Our target is the ribonuclease toxin immunity protein CdiI, from Eubacteriales.

Target sequence: MRVSEEKEKYLKLYFEYICFLGELEIGAVKQMAQSKGQGAEYISCSFDPEDEDYKEGYVTLLFWKPADDEDTMIFIENSLFYERLLEVCNAHITKNSNDKELLDGYLNQIKKDLKIS

Starting antibody Fv, with its heavy chain (HC) and light chain (LC) each numbered sequentially: VH: QVQLPESGPRLVKPSETLSLTCSVSGEESVKVLWSITWIRQHPGKGLEWIGNIDMTGTADYSPSLKTRLTISIDTSKNQFYLRLNSATAADTAVYYCARARHQYTFSGTYYFAIVVWGQGTTVTVSS VL: DIVMTQSPLSLPVTPGEPASISCRSSQSLLSSNGTNKLDWYLQKPGQSPQLLIYLASKRFSGVPDRFSGSGSGTYFTLKISRVEAEDVGVYYCMQTYQFPYTFGQGTKVEIK

Co-folded model of the target and the binder:
């Protein structure tokens, strides 16, 4: 197993979750920017210092059954999470250029909250 | 690649129970975002939605069939079941199971689309 | 139940020509967040249906760009800019606004 294979698996699952049929849910990115996290009943991300599962420098991904075979908590480095979020958002913007200003605003707030220079 | 073979008896006598199994195989990325949808197509006619079931076992039924219909799941086997009691000739159709993608938006709006259809199985209700 | 009415029911076409299919719903399919809960499916001869368009106007992955969807509220249109021989089959609209989900009666597209 490569060092990042587990992280890659769960990053892929999370980012697939915030898309509907391959199309990014902009509201998920908005919620991340507003609440330092985003999720539904079985899948979430969080980087809110007030959350019980917070780990400084990391985004916490949570997968509850049946989203995964086991209840799973994964810590993703802030920079890695942001890199993948940026890739997904930029892919969306390429096909939907009218969303650029809105998504860039959310991304800037998230970058600030993740303390990425 | 997701595959959804349907199986069960192809001939059902009137008043008996129509029973079908949908076996789902292939990689599933995020299980909570998908459900199994049953659709039927009567001879020479269009498509009729019958019901859905999600991975938690929550089912929704077409009101016209609700009193006779049960949709269920065995998550350990990735198998989905359809039972339609008191069959009549009007239940003769091709029955499809299909994978649907569904998701609530953060404003609470529910999205739903049928992404992958099984091959279909013909069930004839006849004496 | 929401009644979905397609027009025409039969559409003979000449390859290379445009085609247009309409779908009318008995009530609005526009949700409070501004999305229209209307999908389009194609059932080619001898095959299971396949998704073409979702949310009235979004092409599903792998669907050629000659297919486009438009409309809002109670009236929706599927257009094929240049019909190809592989586009024959029965086209269905489907509302996903409320249970029971309902399909239009189908539009059979065939080559003249």

Every structure and binding effect we discuss is a computed prediction, not a measurement.

## HC V30L/A113V

We begin with two swaps. HC V30, in CDR-H1, rests against target L13 and I43, while HC A113, in CDR-H3, only grazes target F20 and L21. With V30L/A113V in place, the binder is predicted to outbind the starting design, and this variant becomes the baseline.

The leucine keeps target L13 and trades I43 for F63 and A67. The valine settles against target F20 and L21, and HC F106 picks up target Y17 and I18. Larger nonpolar side chains probably fill both hydrophobic patches better, though we cannot divide the credit.

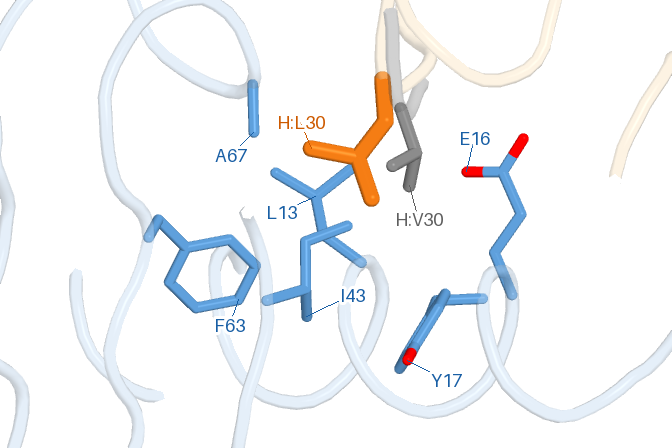
HC V30L beside target L13, I43, F63 and A67, with the old side chain in gray, the new one in orange and target residues in blue. These views use one predicted model apiece and draw its polar contacts as dashes; only those that persist from model to model count as bonds in the text.

## HC F106V

In CDR-H3, HC F106 spreads across target Y17, I18, E25, G27, A28 and Q38. With F106V, the modelled complex seems about as tightly bound, so the baseline stays.

Valine reaches only target G27, while HC L30 gains target Y17. The contacts don't explain why losing so much costs so little, but the ring appears dispensable.

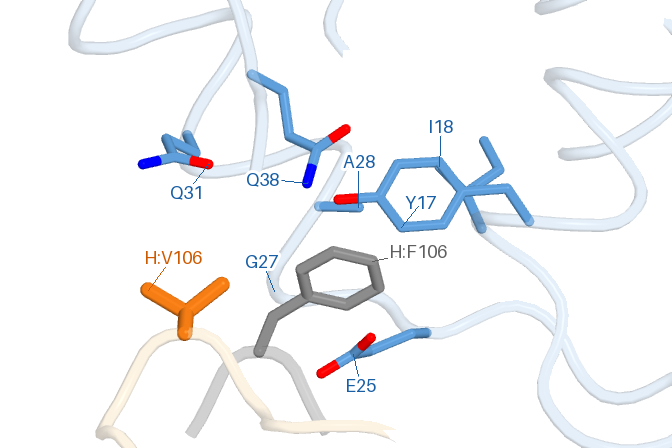
HC F106V with target Y17, I18, E25, G27, A28 and Q38.

## LC Y54R

LC Y54, a framework residue, lies against target F20 and L21 and hydrogen bonds to the L21 backbone. For Y54R, the model expects binding to fall sharply, and we keep the tyrosine.

Arginine preserves both interactions with target L21 and even adds a salt bridge to E23. However, it leaves F20, and HC F106 loses target I18 and E25. This hydrophobic patch probably suits an aromatic ring better than a flexible, charged chain, whatever the salt bridge offers.

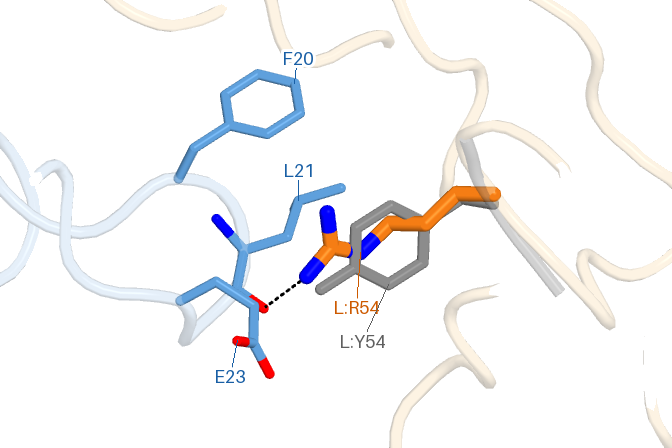
LC Y54R with target F20, L21 and E23.

## LC K37L

LC K37 sits in CDR-L1 and has no lasting contact with the target. When we assess K37L, the variant is predicted to bind more strongly than the baseline, and we carry it forward.

Leucine makes no stable contact either, and HC F106 loses target I18, so contacts don't account for the gain. An indirect effect on the binder's loops is possible.

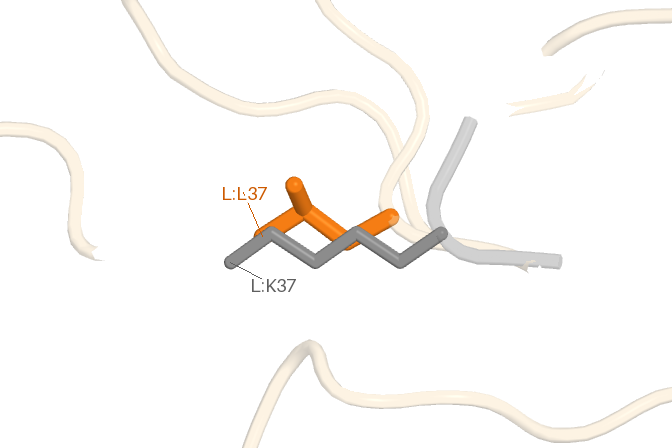
LC K37L, with no target residue close enough to be drawn.

## HC L30M with LC Y54T

HC L30 touches target L13 and F63, and LC Y54 holds target F20 and L21, including that backbone hydrogen bond. Following HC L30M/LC Y54T, predicted binding is reduced, and neither swap is kept.

Methionine retains the leucine's partners and adds target I43 and A67, whereas threonine loses steady contact altogether. The missing tyrosine is the likelier cause, although the swaps come together.

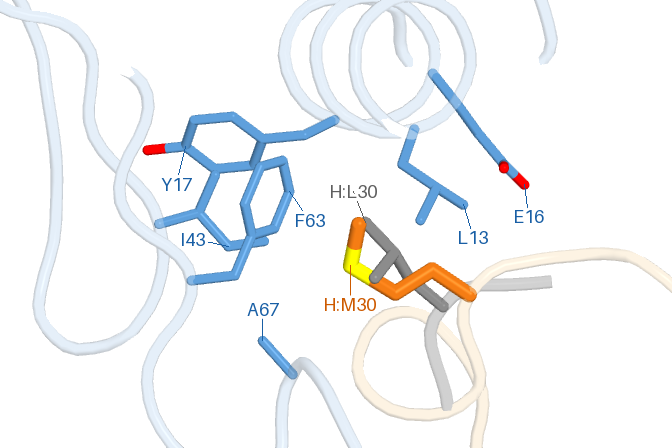
HC L30M with target L13, I43, F63 and A67.

## HC V32T/L33I

Further along CDR-H1, HC V32 meets target P66 and A67, and HC L33 meets target E16 and Y17. Variant V32T/L33I gives roughly equal predicted affinity, leaving the baseline in place.

Threonine adds target Y42, while isoleucine keeps E16 but lets go of Y17. Elsewhere, HC L30 gains target I43, and HC R101 hydrogen bonds to the target Y17 backbone. These similarly sized replacements may simply balance small gains against small losses.

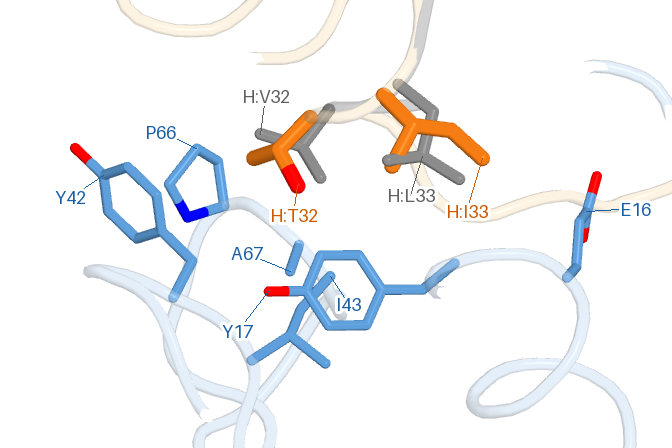
HC V32T/L33I with target E16, Y17, Y42, P66 and A67.

## HC R101K/Q103V

In CDR-H3, HC R101 hydrogen bonds to the backbone of target E16 and C19 and lies along F20 and L21. HC Q103 bonds to the backbone of target Y17 and touches Y17 and F20. With R101K/Q103V in place, the binder is predicted to underperform the baseline by a wide margin, so both original residues stay.

Lysine keeps the target C19 bond and the nonpolar contacts but misses E16. Valine retains only target F20. Positive charge alone evidently isn't enough: arginine's branched tip and glutamine's amide probably matter because they satisfy the target's backbone. We cannot say which loss weighs more.

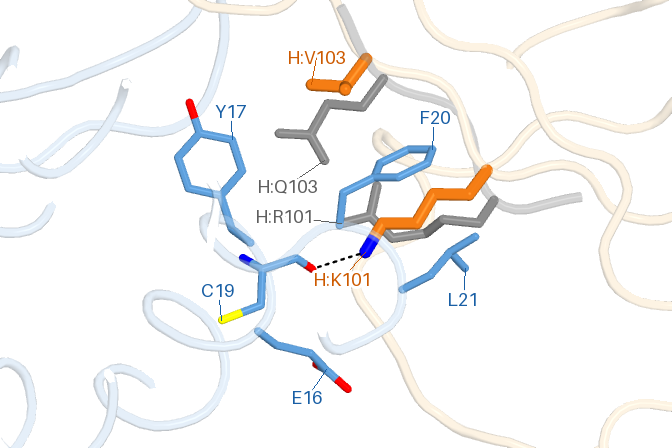
HC R101K/Q103V with target E16, Y17, C19, F20 and L21.

## HC L30I/V32L

Back in CDR-H1, HC L30 contacts target L13 and F63, and HC V32 contacts target P66 and A67. With L30I/V32L, the modelled complex seems about as tightly bound, and the baseline stands.

Those contacts all survive. Isoleucine adds target I43 and A67, and leucine adds Y42. This surface seems to accept different aliphatic shapes without necessarily rewarding extra contact.

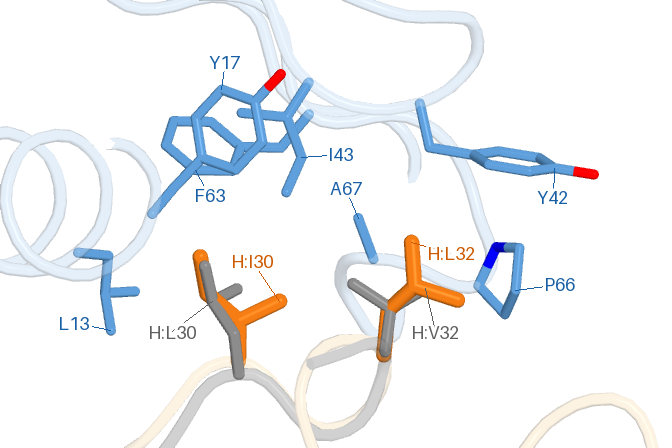
HC L30I/V32L with target L13, Y42, I43, F63, P66 and A67.

## HC S29G with LC N33D

HC S29, in CDR-H1, hydrogen bonds to target E16, while LC N33, in CDR-L1, has no steady partner on the target. For HC S29G/LC N33D, the model expects binding to rise, and this becomes our baseline.

Glycine only brushes target L13 and E16, but look at its neighbor. HC L30 now hydrogen bonds to target E16 through its own backbone and gains Y17 and I43. Glycine's flexibility may let the loop settle closer. The aspartate makes no lasting contact, though an indirect contribution remains possible.

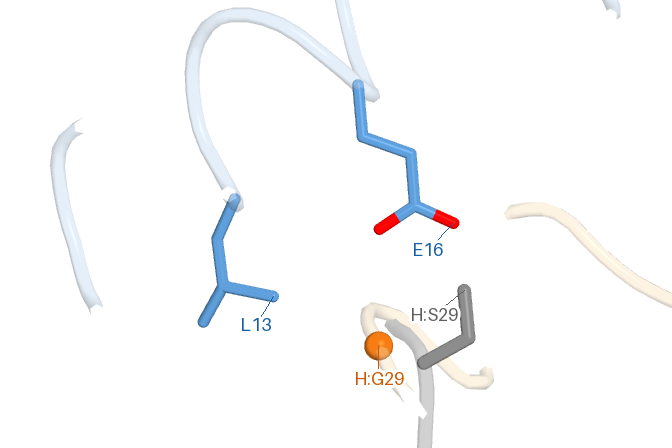
HC S29G with target L13 and E16.

## HC L30K/F106L

HC L30 now nestles among target L13, Y17, I43, F63 and A67, with its backbone bonded to E16. HC F106 covers target Y17, I18, E25, G27, A28 and Q31. When we assess L30K/F106L, the variant is predicted to bind far less strongly, and we set it aside.

Lysine gains a bond to the target A67 backbone and a salt bridge to D68, but loses Y17, I43, F63 and the E16 bond. Leucine reaches only target G27, and HC T105 loses target E25. Since valine was tolerated at HC 106, suspicion falls mainly on the charge entering a hydrophobic pocket.

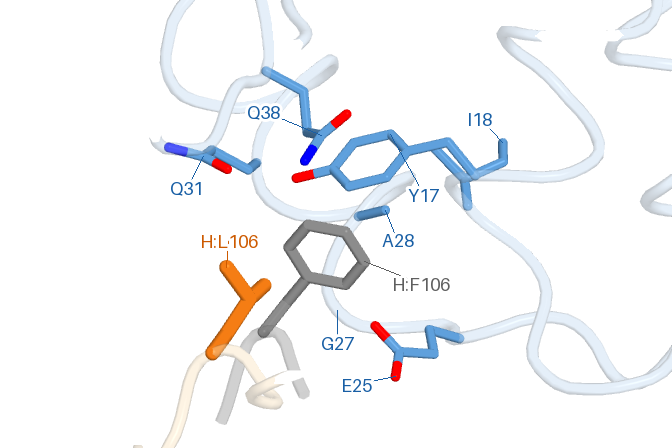
HC F106L with target Y17, I18, E25, G27, A28 and Q31.

## HC Y111L

HC Y111, in CDR-H3, leans on target F20. Following Y111L, predicted binding is essentially unaltered, so the tyrosine stays.

Leucine still touches target F20. Elsewhere, HC V32 gains target Y42, and HC F106 loses target I18 but forms a backbone hydrogen bond to E25. Nonpolar contact seems sufficient here, with or without a ring.

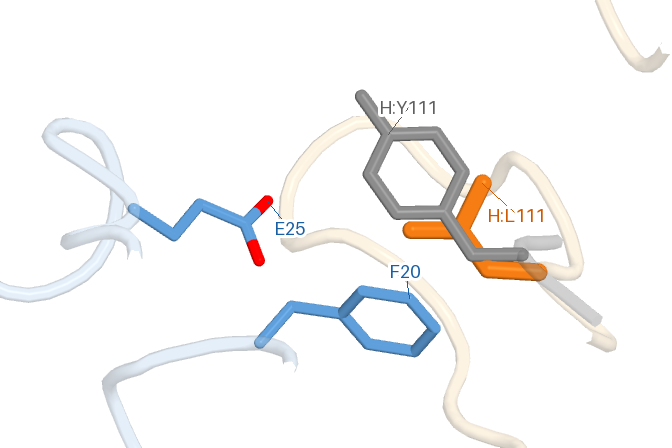
HC Y111L with target F20 and E25.

## HC G29I/L30V

HC G29 skims target L13 and E16, beside HC L30 with its hydrophobic pocket and backbone bond to target E16. Variant G29I/L30V brings a loss of predicted affinity and is not carried forward.

Isoleucine touches target L13, and HC V32 gains target Y42. But the new valine keeps only target L13 and A67, and the E16 bond disappears. A stiffer loop, a shorter side chain in the pocket, or both could be responsible.

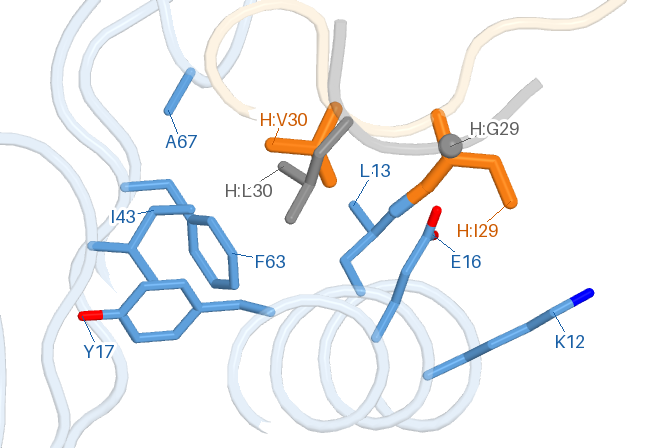
HC G29I/L30V with target L13, E16, Y17, I43, F63 and A67.

## HC F106M

We return to HC F106 and its broad contact with target Y17, I18, E25, G27, A28 and Q31. With F106M in place, the binder is predicted to roughly match the baseline, which we retain.

Methionine keeps target E25, G27 and A28, and its backbone hydrogen bonds to E25. As with valine, the footprint shrinks at no clear cost, suggesting a forgiving position.

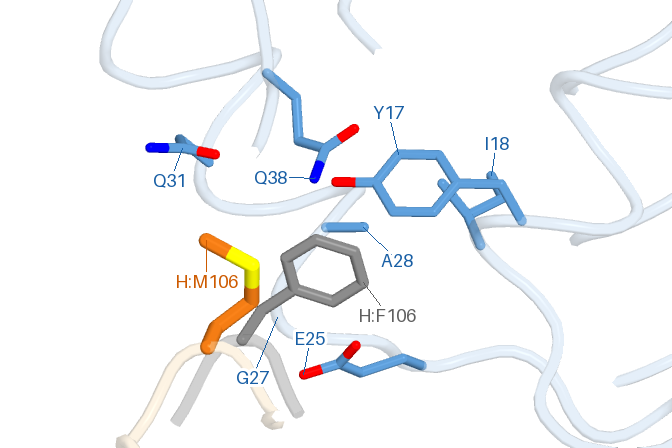
HC F106M with target Y17, I18, E25, G27, A28 and Q31.

## HC G29D/T105F

HC G29 sits at the edge of target L13 and E16, and HC T105, in CDR-H3, touches target E25. With G29D/T105F, the modelled complex seems more loosely bound, so the baseline remains.

Phenylalanine keeps target E25 and adds F20, but aspartate puts a negative charge beside target E16. HC L30 loses its bond to that glutamate, and both HC L30 and HC F106 lose target Y17. Repulsion is a plausible cause, though the phenylalanine's own effect is unresolved.

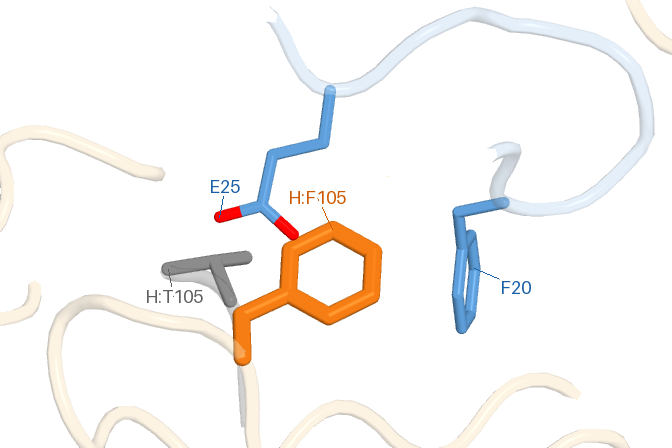
HC T105F with target F20 and E25.

## HC L30I/V113S

HC L30 fills the pocket around target L13 and F63 and bonds to E16, while HC V113 rests on target F20 and L21. For L30I/V113S, the model expects binding to fall, and we keep neither swap.

Isoleucine loses target F63 and the E16 bond, and serine loses L21. Other contacts shift both ways, including a new salt bridge from HC K31 to target D69. Isoleucine was tolerated earlier, so the small, polar serine may be the problem. That earlier variant predates HC G29, however, so either swap could contribute.

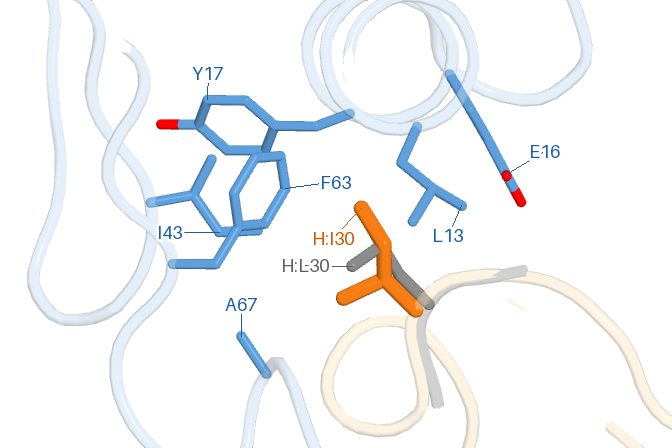
HC L30I with target L13, E16, Y17, I43, F63 and A67.

## HC R101L/V113I

HC R101 and HC V113 both lie against target F20 and L21, and the arginine also bonds to the backbone of target E16 and C19. When we assess R101L/V113I, the variant is predicted to bind far less strongly, and the baseline stays.

Both new residues still touch target F20 and L21, but leucine's side chain cannot hydrogen bond. HC L33, Q103 and F106 also shed contacts. Both variants lacking this arginine fare very poorly, which points to it as an anchor, although neither changes it alone.

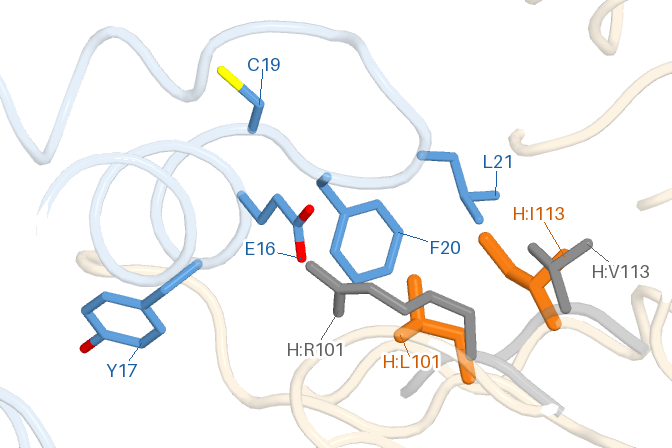
HC R101L/V113I with target E16, C19, F20 and L21.

## LC Y54W/L55F

In the current baseline, LC Y54 touches target L21 and bonds to its backbone, while LC L55, in CDR-L2, only grazes target F20. Following Y54W/L55F, predicted binding is about the same, and the baseline is unchanged.

Tryptophan gives up the hydrogen bond but covers target F20, L21 and E23, and phenylalanine settles against F20. The added aromatic contact may offset the lost bond.

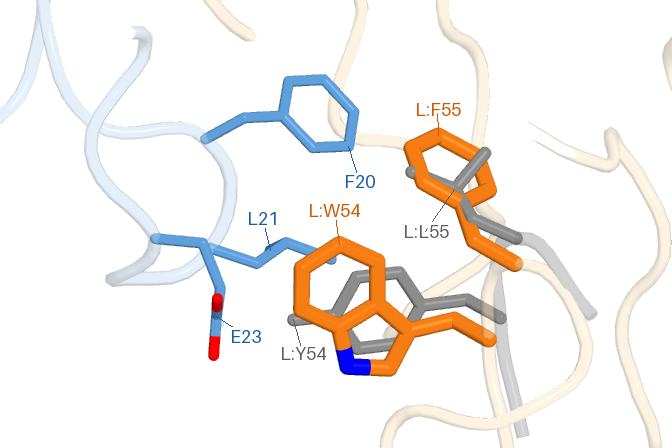
LC Y54W/L55F with target F20, L21 and E23.

## What the predictions favor

The best design overall carries HC S29G/V30L/A113V and LC N33D/K37L. It is predicted to bind far better than the starting antibody, with a confidently modelled interface.

Final sequence: VH: QVQLPESGPRLVKPSETLSLTCSVSGEEGLKVLWSITWIRQHPGKGLEWIGNIDMTGTADYSPSLKTRLTISIDTSKNQFYLRLNSATAADTAVYYCARARHQYTFSGTYYFVIVVWGQGTTVTVSS VL: DIVMTQSPLSLPVTPGEPASISCRSSQSLLSSDGTNLLDWYLQKPGQSPQLLIYLASKRFSGVPDRFSGSGSGTYFTLKISRVEAEDVGVYYCMQTYQFPYTFGQGTKVEIK

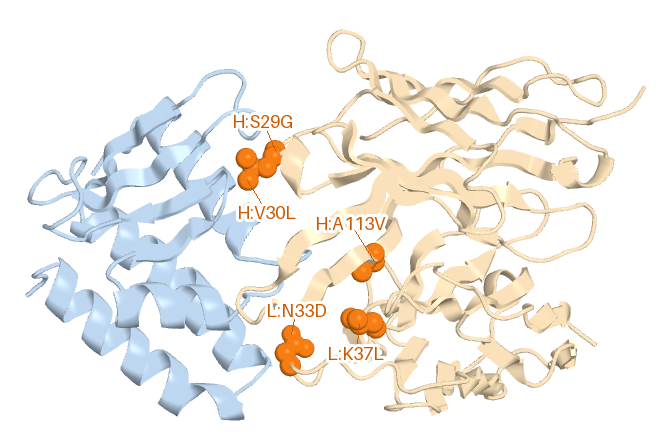
The whole final complex, with the target in pale blue, the binder in pale orange and side chains that differ from the start as orange spheres.

So what does this target want? The predictions favor nonpolar cover for two patches. The pocket of target L13, Y17, I43, F63 and A67 suits leucine at HC 30, with glycine at HC 29 apparently helping the backbone reach target E16. Target F20 and L21 suit a hydrophobic residue such as valine at HC 113 and an aromatic ring at LC 54. Between these patches, the predictions favor HC R101 and Q103, which hydrogen bond to the backbone of target E16, Y17 and C19.

HC 32, 33, 106 and 111 look more tolerant of the uncharged replacements tried. Away from the contact surface, leucine is favored at LC 37, while LC D33 is carried along without separate evidence.

The predictions argue against replacing HC R101, putting an acid beside target E16, or using small polar residues against target F20 and L21, although each of those lessons comes from paired swaps. They also argue against trading hydrophobic contact for a salt bridge at LC 54, and probably at HC 30.